The binder covers the N-terminal helix of Spiroplasma tRNA(adenine(34)) deaminase, together with a neighbouring loop and strand. This surface presents hydrophobic leucine and methionine side chains bordered by lysines. All structures and binding effects described here are computed, and none is an experimental measurement.

Target sequence: MELIFNTLLMELKKCKKNKDVPVSALLIDTNNKIVAKSFNSRQKKYNFSNHAEIRVLNKIYKKLKTKNLGDYRLVTSLKPCLMCITVIEQASIKKVLYYLDNIKCNYNRILTDITFEKIGSSKESTIFETELKEFFLKLRK

Starting binder sequence: GDDDDEDFFDEFEDSFDNFQDNFLDENSDLSVDEISFADIAKAFKKKTEKSGKSDMFEYFQKFFPEAFPLQ

Structure prediction before any mutation:
Amino acid sequence: MELIFNTLLMELKKCKKNKDVPVSALLIDTNNKIVAKSFNSRQKKYNFSNHAEIRVLNKIYKKLKTKNLGDYRLVTSLKPCLMCITVIEQASIKKVLYYLDNIKCNYNRILTDITFEKIGSSKESTIFETELKEFFLKLRK
Amino acid sequence: GDDDDEDFFDEFEDSFDNFQDNFLDENSDLSVDEISFADIAKAFKKKTEKSGKSDMFEYFQKFFPEAFPLQ
């Protein structure tokens, strides 16, 4: 877990260079190995769909040339938005682990078979929450 | 087009990413629960010292202090 947390944190901080909302994701294979990681990159490319989750799935799709990731686990700093949930379903992923609840997303608007599990300590979740809060505070300047 | 080619990754961050990937491959018999990030960071520090690139490791301590704490 410490490896997963710190890998996500390093990815998440890369968002600062492009003034993107600090969100990150990684993918764990069936051998419990990290096989892909990415961060939110919407502002740099002016691309509304360039979320960390989608970027991770595209990286592994190019690498493995398969859409079926059913036994892989996606791990995110922030619980995925509704758009990303539908893309995650297209990858056949059944389980998503996340550190921080997404209180601005109404998950009642979607029906999905994906299992979402909150992981990590409250301290780890607070670190990710602080990165988001500091980002939005800086936007107000 | 390849959207990944337009990401402006820092050369130092790419170097650490490759080091981490190789470290995990070399320890492929160990799960993510058996490998600590601190071990990877310590191994990376030794590599940058041997290659005369200690400024690279200091970059990570400055900009990623939670993951690369001061000793």

Initially, binder Phe16, Phe37, Phe60, Phe64 and Phe68 surround target Met10, while acidic residues of binder helix 1 pair with target Lys14, Lys17 and Lys37. Substitutions always refer to the binder, and each design is compared with the parent sequence, the best obtained up to that point.

## Design 1

Combining p.Asn27Tyr and p.Phe64Asp is expected to reduce affinity greatly. Binder loop residue Asn27 has no stable contact, whereas Phe64 rests against target Met10 and Lys13. The variant cannot be placed reliably. A carboxylate beside methionine is a plausible cause, although neither substitution is isolated.

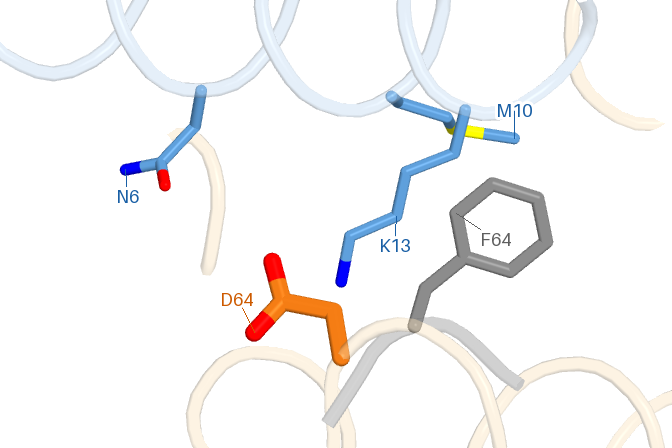
Binder p.Phe64Asp, with the old side chain in gray, the new in orange, and target Asn6, Met10 and Lys13 in blue. Throughout, dashed lines are the polar contacts of just the one model drawn; the discussion ignores those that don't recur across predictions.

## Design 2

With p.Asp3Ser, p.Asp7Glu and p.Phe64His, the design scores below the parent sequence. Of these positions, only 64 steadily contacts the target. Histidine keeps a ring there but is more polar. Without a dependable binding geometry, the loss cannot be assigned to it or to the N-terminal changes.

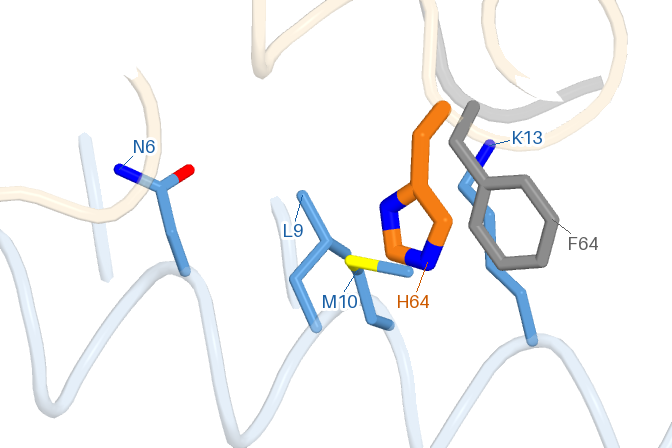
Binder p.Phe64His overlaid on the parent pose, with target Asn6, Leu9, Met10 and Lys13.

## Design 3

The pair p.Leu30Phe and p.Phe68Tyr gives a far poorer predicted binder. Both lie in binder loops, where Leu30 grazes target Lys33 and Phe68 lies against target Met10. The substitutions add bulk and a hydroxyl, respectively, but the resulting complex is too uncertain to explain the decline.

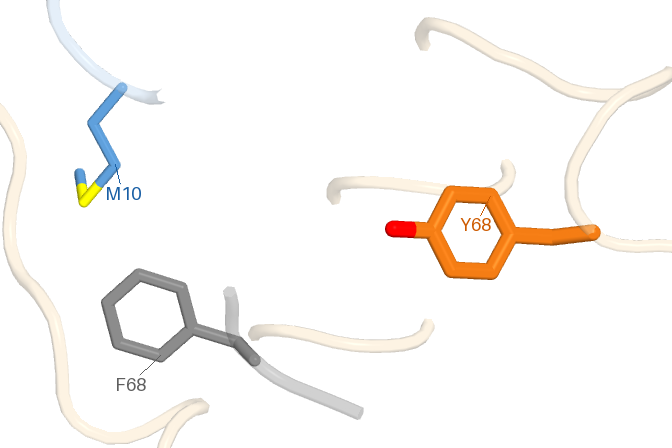
Binder p.Phe68Tyr overlaid on the parent pose, with target Met10.

## Design 4

A design carrying p.Phe37Glu and p.Phe60Met scores far below the parent sequence. Binder Phe37, in helix 2, covers target Leu3, Asn6 and Met10, and binder Phe60, in helix 3, meets the same methionine. No reliable complex emerges. Glutamate probably suits this largely nonpolar patch poorly, though losing either ring could contribute.

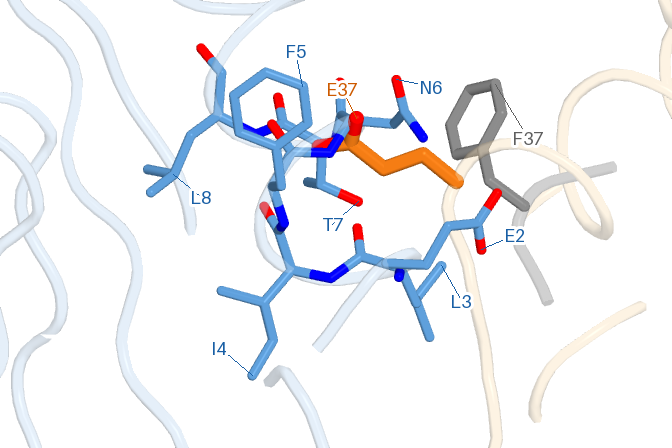
Binder p.Phe37Glu overlaid on the parent pose, with target Glu2, Leu3 and Asn6.

## Design 5

Together, p.Phe8Met, p.Asp33Glu and p.Ile40Met leave predicted affinity essentially unchanged. Binder loop residue 33 trades a hydrogen bond to the target Met1 backbone for glancing contact with target Asn32 and Arg73, suggesting that the bond is dispensable. Binder position 8 still lacks a stable contact, and position 40 still brushes target Leu3. None is retained.

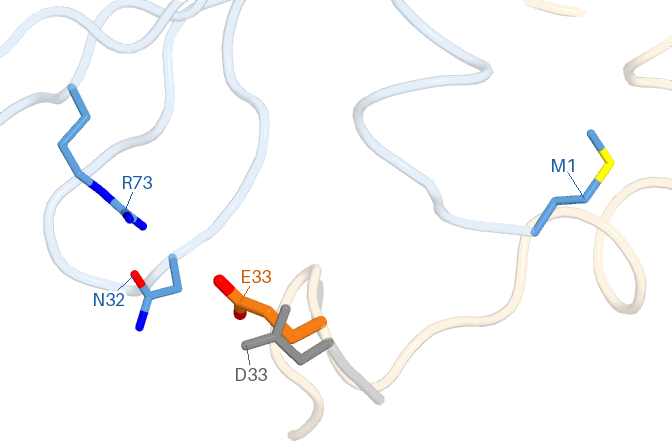
Binder p.Asp33Glu with target Met1, Asn32 and Arg73.

## Design 6

On its own, p.Gln20Tyr is expected to enhance affinity. In binder helix 1, Gln20 donates or accepts hydrogen bonds with target Thr7 and Lys37. Tyrosine keeps a bond to the threonine and packs against both residues. Its broad ring apparently outweighs the lost lysine bond and the packing lost by binder Asp17 and Phe68. Tyr20 enters the parent sequence.

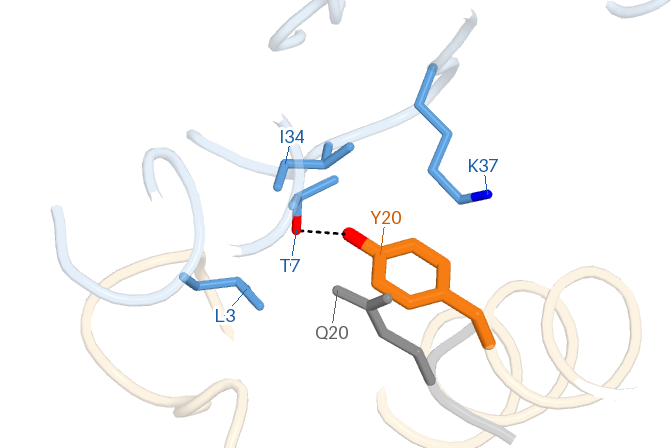
Binder p.Gln20Tyr with target Leu3, Thr7, Ile34 and Lys37.

## Design 7

Introducing p.Asp21Glu, p.Leu30Asn and p.Phe64Trp yields a much poorer predicted binder. Tryptophan retains packing with target Leu9, Met10 and Lys13 but loses Asn6. Binder positions 21 and 30 give up marginal contacts, and binder Val32 loses its backbone hydrogen bond with target Asn32. Loosening of that loop may matter as much as the larger ring.

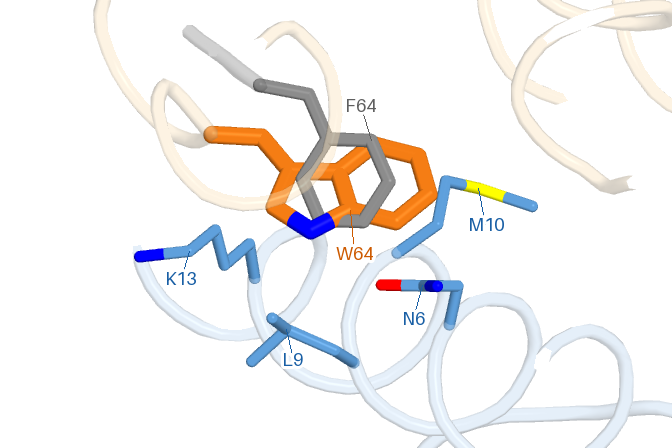
Binder p.Phe64Trp with target Asn6, Leu9, Met10 and Lys13.

## Design 8

The single substitution p.Phe63Leu scores below the parent sequence. In binder helix 3, leucine packs against target Lys13, which phenylalanine only skims. The contacts therefore do not explain the decline.

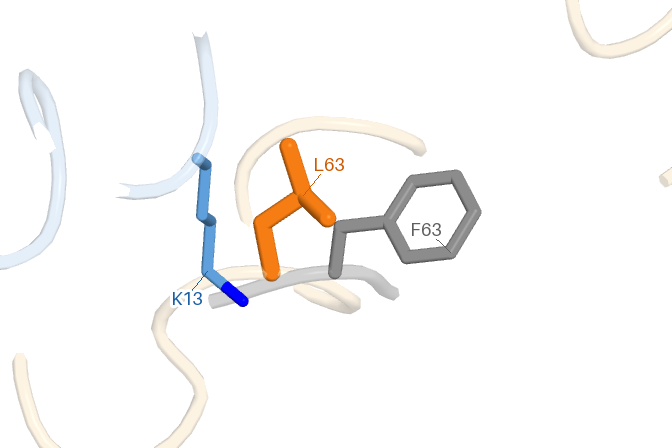
Binder p.Phe63Leu with target Lys13, the parent overlaid on the new pose.

## Design 9

A large reduction in affinity is expected from p.Ile35Asp. Binder Ile35, in the loop before helix 2, sits against target Leu3, and the variant has no trustworthy pose. Aspartate probably both removes hydrophobic packing and brings a charge that is costly to shield from water.

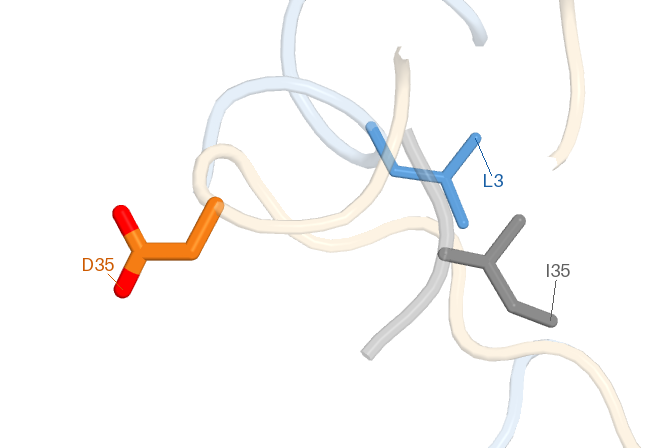
Binder p.Ile35Asp overlaid on the parent pose, with target Leu3.

## Design 10

The combination of p.Asp33Thr, p.Phe64Asp and p.Glu66Tyr scores far below the parent sequence. Binder Asp33 makes only light contact beforehand, but Phe64 spans target Asn6, Leu9, Met10 and Lys13, and binder Glu66 forms a salt bridge with that lysine. The variant's placement is uncertain. As in design 1, aspartate at 64 is suspected but not isolated.

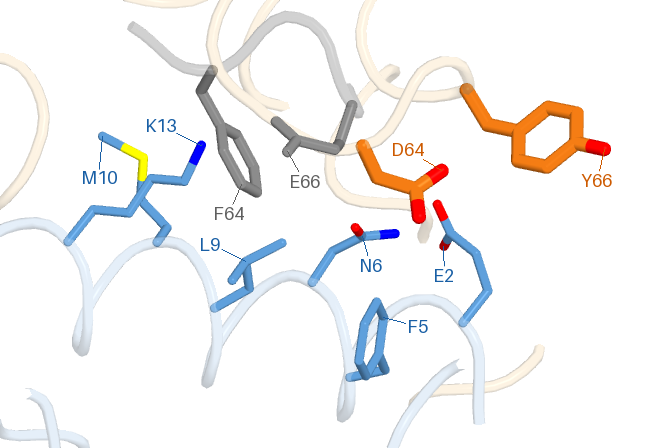
Binder p.Phe64Asp and p.Glu66Tyr overlaid on the parent pose, with target Asn6, Leu9, Met10 and Lys13.

## Design 11

Jointly, p.Asp17Glu, p.Leu30Phe and p.Ser31Asn are expected to reduce affinity sharply. Binder Asp17 bridges target Lys14 and Lys37 close to target Glu11, while binder Leu30 and Ser31 adjoin the target loop. A longer acid might upset this charge arrangement, or bulkier loop residues might fit badly. No credible pose distinguishes these possibilities.

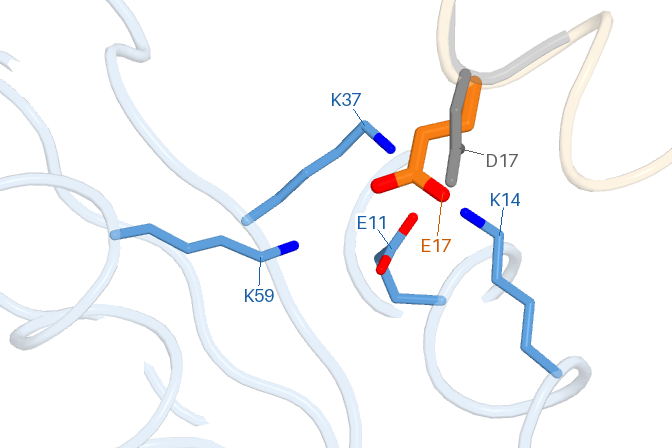
Binder p.Asp17Glu overlaid on the parent pose, with target Glu11, Lys14 and Lys37.

## Design 12

The design with p.Asp10Thr, p.Leu24Met and p.Ala38Phe is a poorer predicted binder. All three positions are peripheral: 10 stays near target Lys17, 24 moves from target Ile34 toward Leu3, and 38 leaves target Glu2. Binder Phe37 also loses target Met10 while contacts form elsewhere, so no single cause is evident.

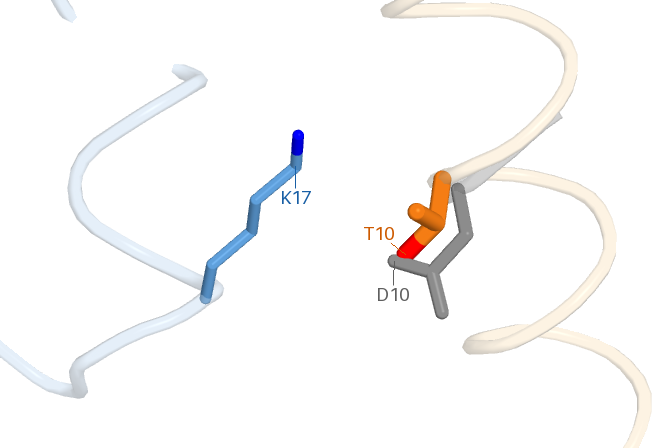
Binder p.Asp10Thr with target Lys17, the parent overlaid on the new pose.

## Design 13

Pairing p.Phe9Met with p.Ser31Thr produces a better predicted binder. In helix 1, binder Met9 keeps the phenylalanine's contact with target Lys17 but not Lys14. Binder Thr31 lies against target Asn32, as serine does. Its branched side chain might steady the loop, but the contacts show no clear reason for the gain. Both substitutions are carried forward.

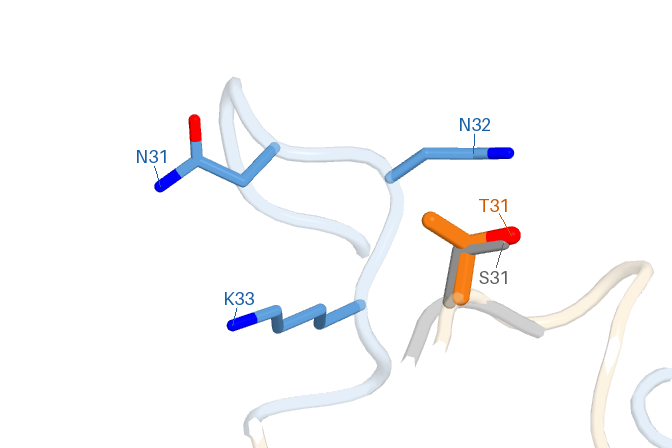
Binder p.Ser31Thr with target Asn31, Asn32 and Lys33.

## Design 14

With p.Glu13Phe, p.Ala38Leu and p.Phe63Ile, the design scores above the parent sequence. Binder position 13, in helix 1, exchanges a salt bridge to target Lys17 for packing against target Met10, while still touching Lys14. Binder Leu38 just reaches target Glu2. Binder position 63 trades packing with target Met10, Lys13 and Lys14 for a backbone hydrogen bond to Lys13. Hydrophobic cover from the new ring may help, although the effects are inseparable. All three are retained.

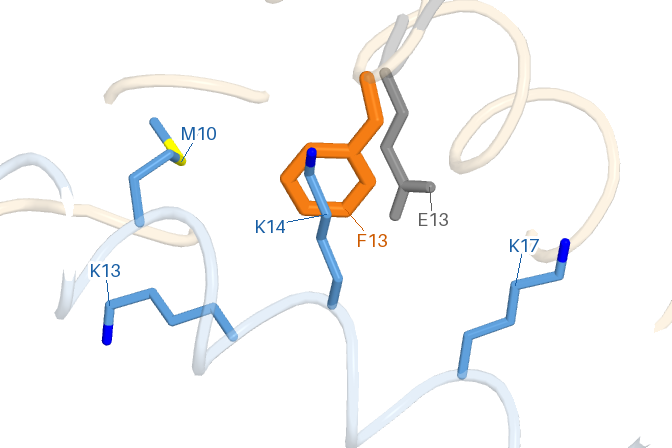
Binder p.Glu13Phe with target Met10, Lys13, Lys14 and Lys17.

## Design 15

A far poorer predicted binder results from p.Phe37Asn and p.Glu66Tyr. These remove the ring covering target Leu3, Asn6 and Met10 and the charge paired with target Lys13. The complex is not modelled reliably. Together with design 4, this suggests that polar residues suit position 37 poorly, though the tyrosine may also contribute.

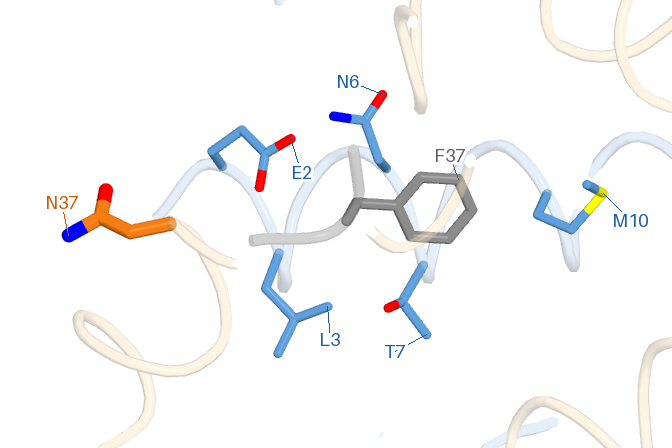
Binder p.Phe37Asn overlaid on the parent pose, with target Leu3, Asn6 and Met10.

## Design 16

Alone, p.Phe60Val is expected to reduce affinity greatly. The short valine no longer reaches target Met10 from helix 3, and binder Ile63 and Phe64 lose interactions with target Lys13. New contacts along binder helix 1 do not compensate. The ring probably both covers the methionine and supports neighbouring binder residues.

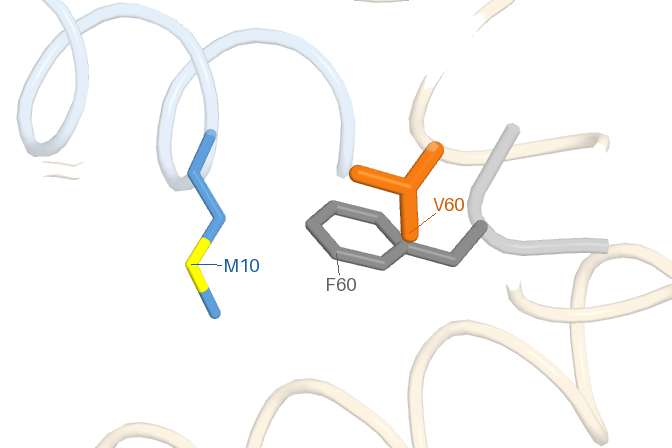
Binder p.Phe60Val with target Met10.

## Design 17

The set p.Phe16Leu, p.Ser28Thr and p.Phe37Met scores far below the parent sequence. Binder Leu16 still meets target Met10, but binder position 28 loses its backbone hydrogen bond to target Lys33. Binder Met37 keeps target Asn6 and Met10 while losing Leu3 and a backbone bond to Glu2. The whole binder shifts, suggesting that shape may matter at position 37 as well as hydrophobicity.

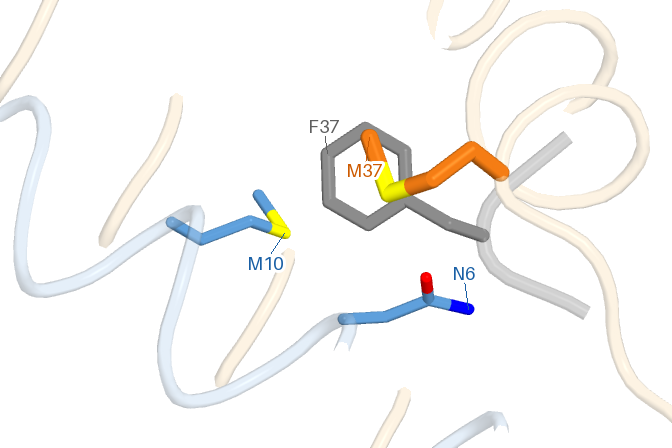
Binder p.Phe37Met with target Asn6 and Met10, the parent overlaid on the new pose.

## Design 18

Introducing p.Asp25Glu, p.Phe64His and p.Phe68Tyr is expected to enhance affinity. Binder His64 preserves packing with target Asn6, Leu9 and Met10, loses Lys13, and adds hydrogen bonds to the side chain and backbone of Asn6. Binder positions 25 and 68 have no stable contact before or after, and binder Glu66 loses its salt bridge. A ring capable of hydrogen bonding plausibly helps, but His64 and Tyr68 also occur in the poorer designs 2 and 3, so the surrounding sequence probably matters. All three are adopted.

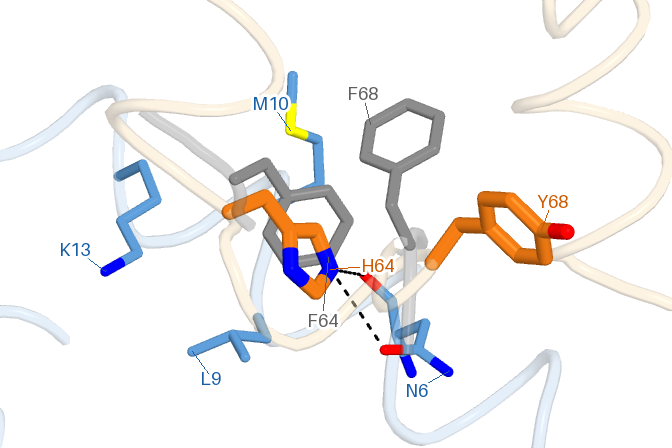
Binder p.Phe64His and p.Phe68Tyr with target Asn6, Leu9, Met10 and Lys13.

## Design 19

The design bearing p.Glu6Arg and p.Phe37Glu is a much poorer predicted binder. Binder Glu6 only grazes target Lys17, whereas binder Phe37 packs against target Leu3 and Asn6. No dependable pose is obtained. The result echoes design 4, implicating an acid near target Leu3 and Glu2, although arginine near lysine could also be unfavourable.

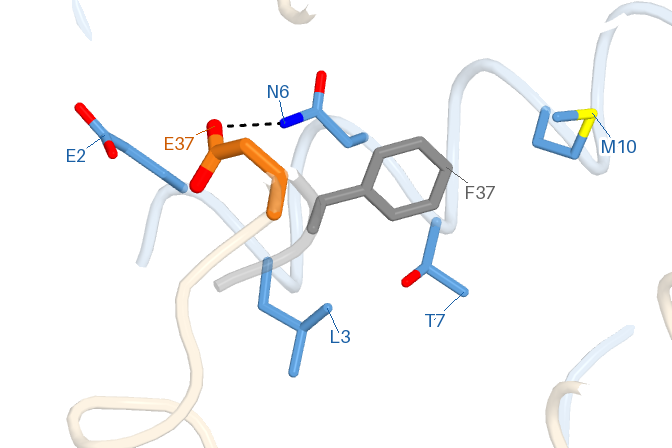
Binder p.Phe37Glu with target Glu2, Leu3, Asn6, Thr7 and Met10.

## Final design and interface preferences

Design 18 is the best overall, scoring far above the starting binder with a confidently predicted interface. It carries p.Phe9Met, p.Glu13Phe, p.Gln20Tyr, p.Asp25Glu, p.Ser31Thr, p.Ala38Leu, p.Phe63Ile, p.Phe64His and p.Phe68Tyr.

Final binder sequence: GDDDDEDFMDEFFDSFDNFYDNFLEENSDLTVDEISFLDIAKAFKKKTEKSGKSDMFEYFQKIHPEAYPLQ

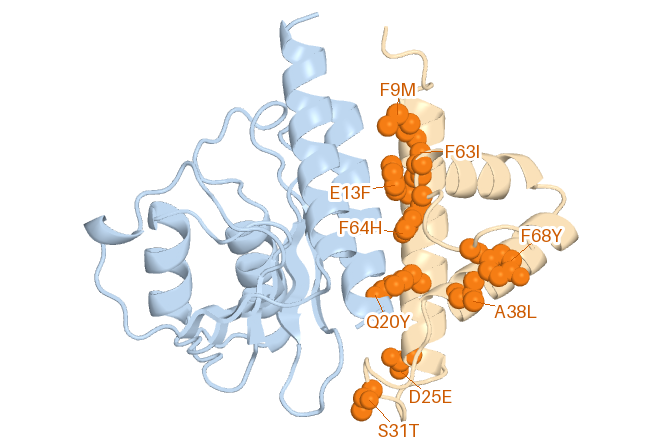
The final complex, with the target in pale blue, the binder in pale orange, and side chains that differ from the start as orange spheres.

The predictions favour a hydrophobic enclosure of target Met10, supplied by binder Phe12, Phe13, Phe16, Phe60 and Ile63, and a second nonpolar cluster around target Leu3, supplied by binder Val32, Ile35 and Phe37. Beside these patches, they favour rings that both pack and form hydrogen bonds, with binder Tyr20 at target Thr7 and, in this sequence, binder His64 at target Asn6. Along the lysine border, binder Asp10 pairs with target Lys17, and binder Asp17 with target Lys14 and Lys37. Compact binder residues Thr31 and Val32 fit against the target loop at Asn32.

The clearest changes to avoid, each tested alone, are an acid at binder position 35 and a short side chain such as valine at 60, with a smaller penalty for leucine at 63. Combined substitutions also argue against replacing binder Phe37, placing aspartate or tryptophan at 64, or introducing Phe30 or Tyr66. Overall, predicted affinity is highest when closely fitting nonpolar side chains cover the target helix and charges remain at the rim.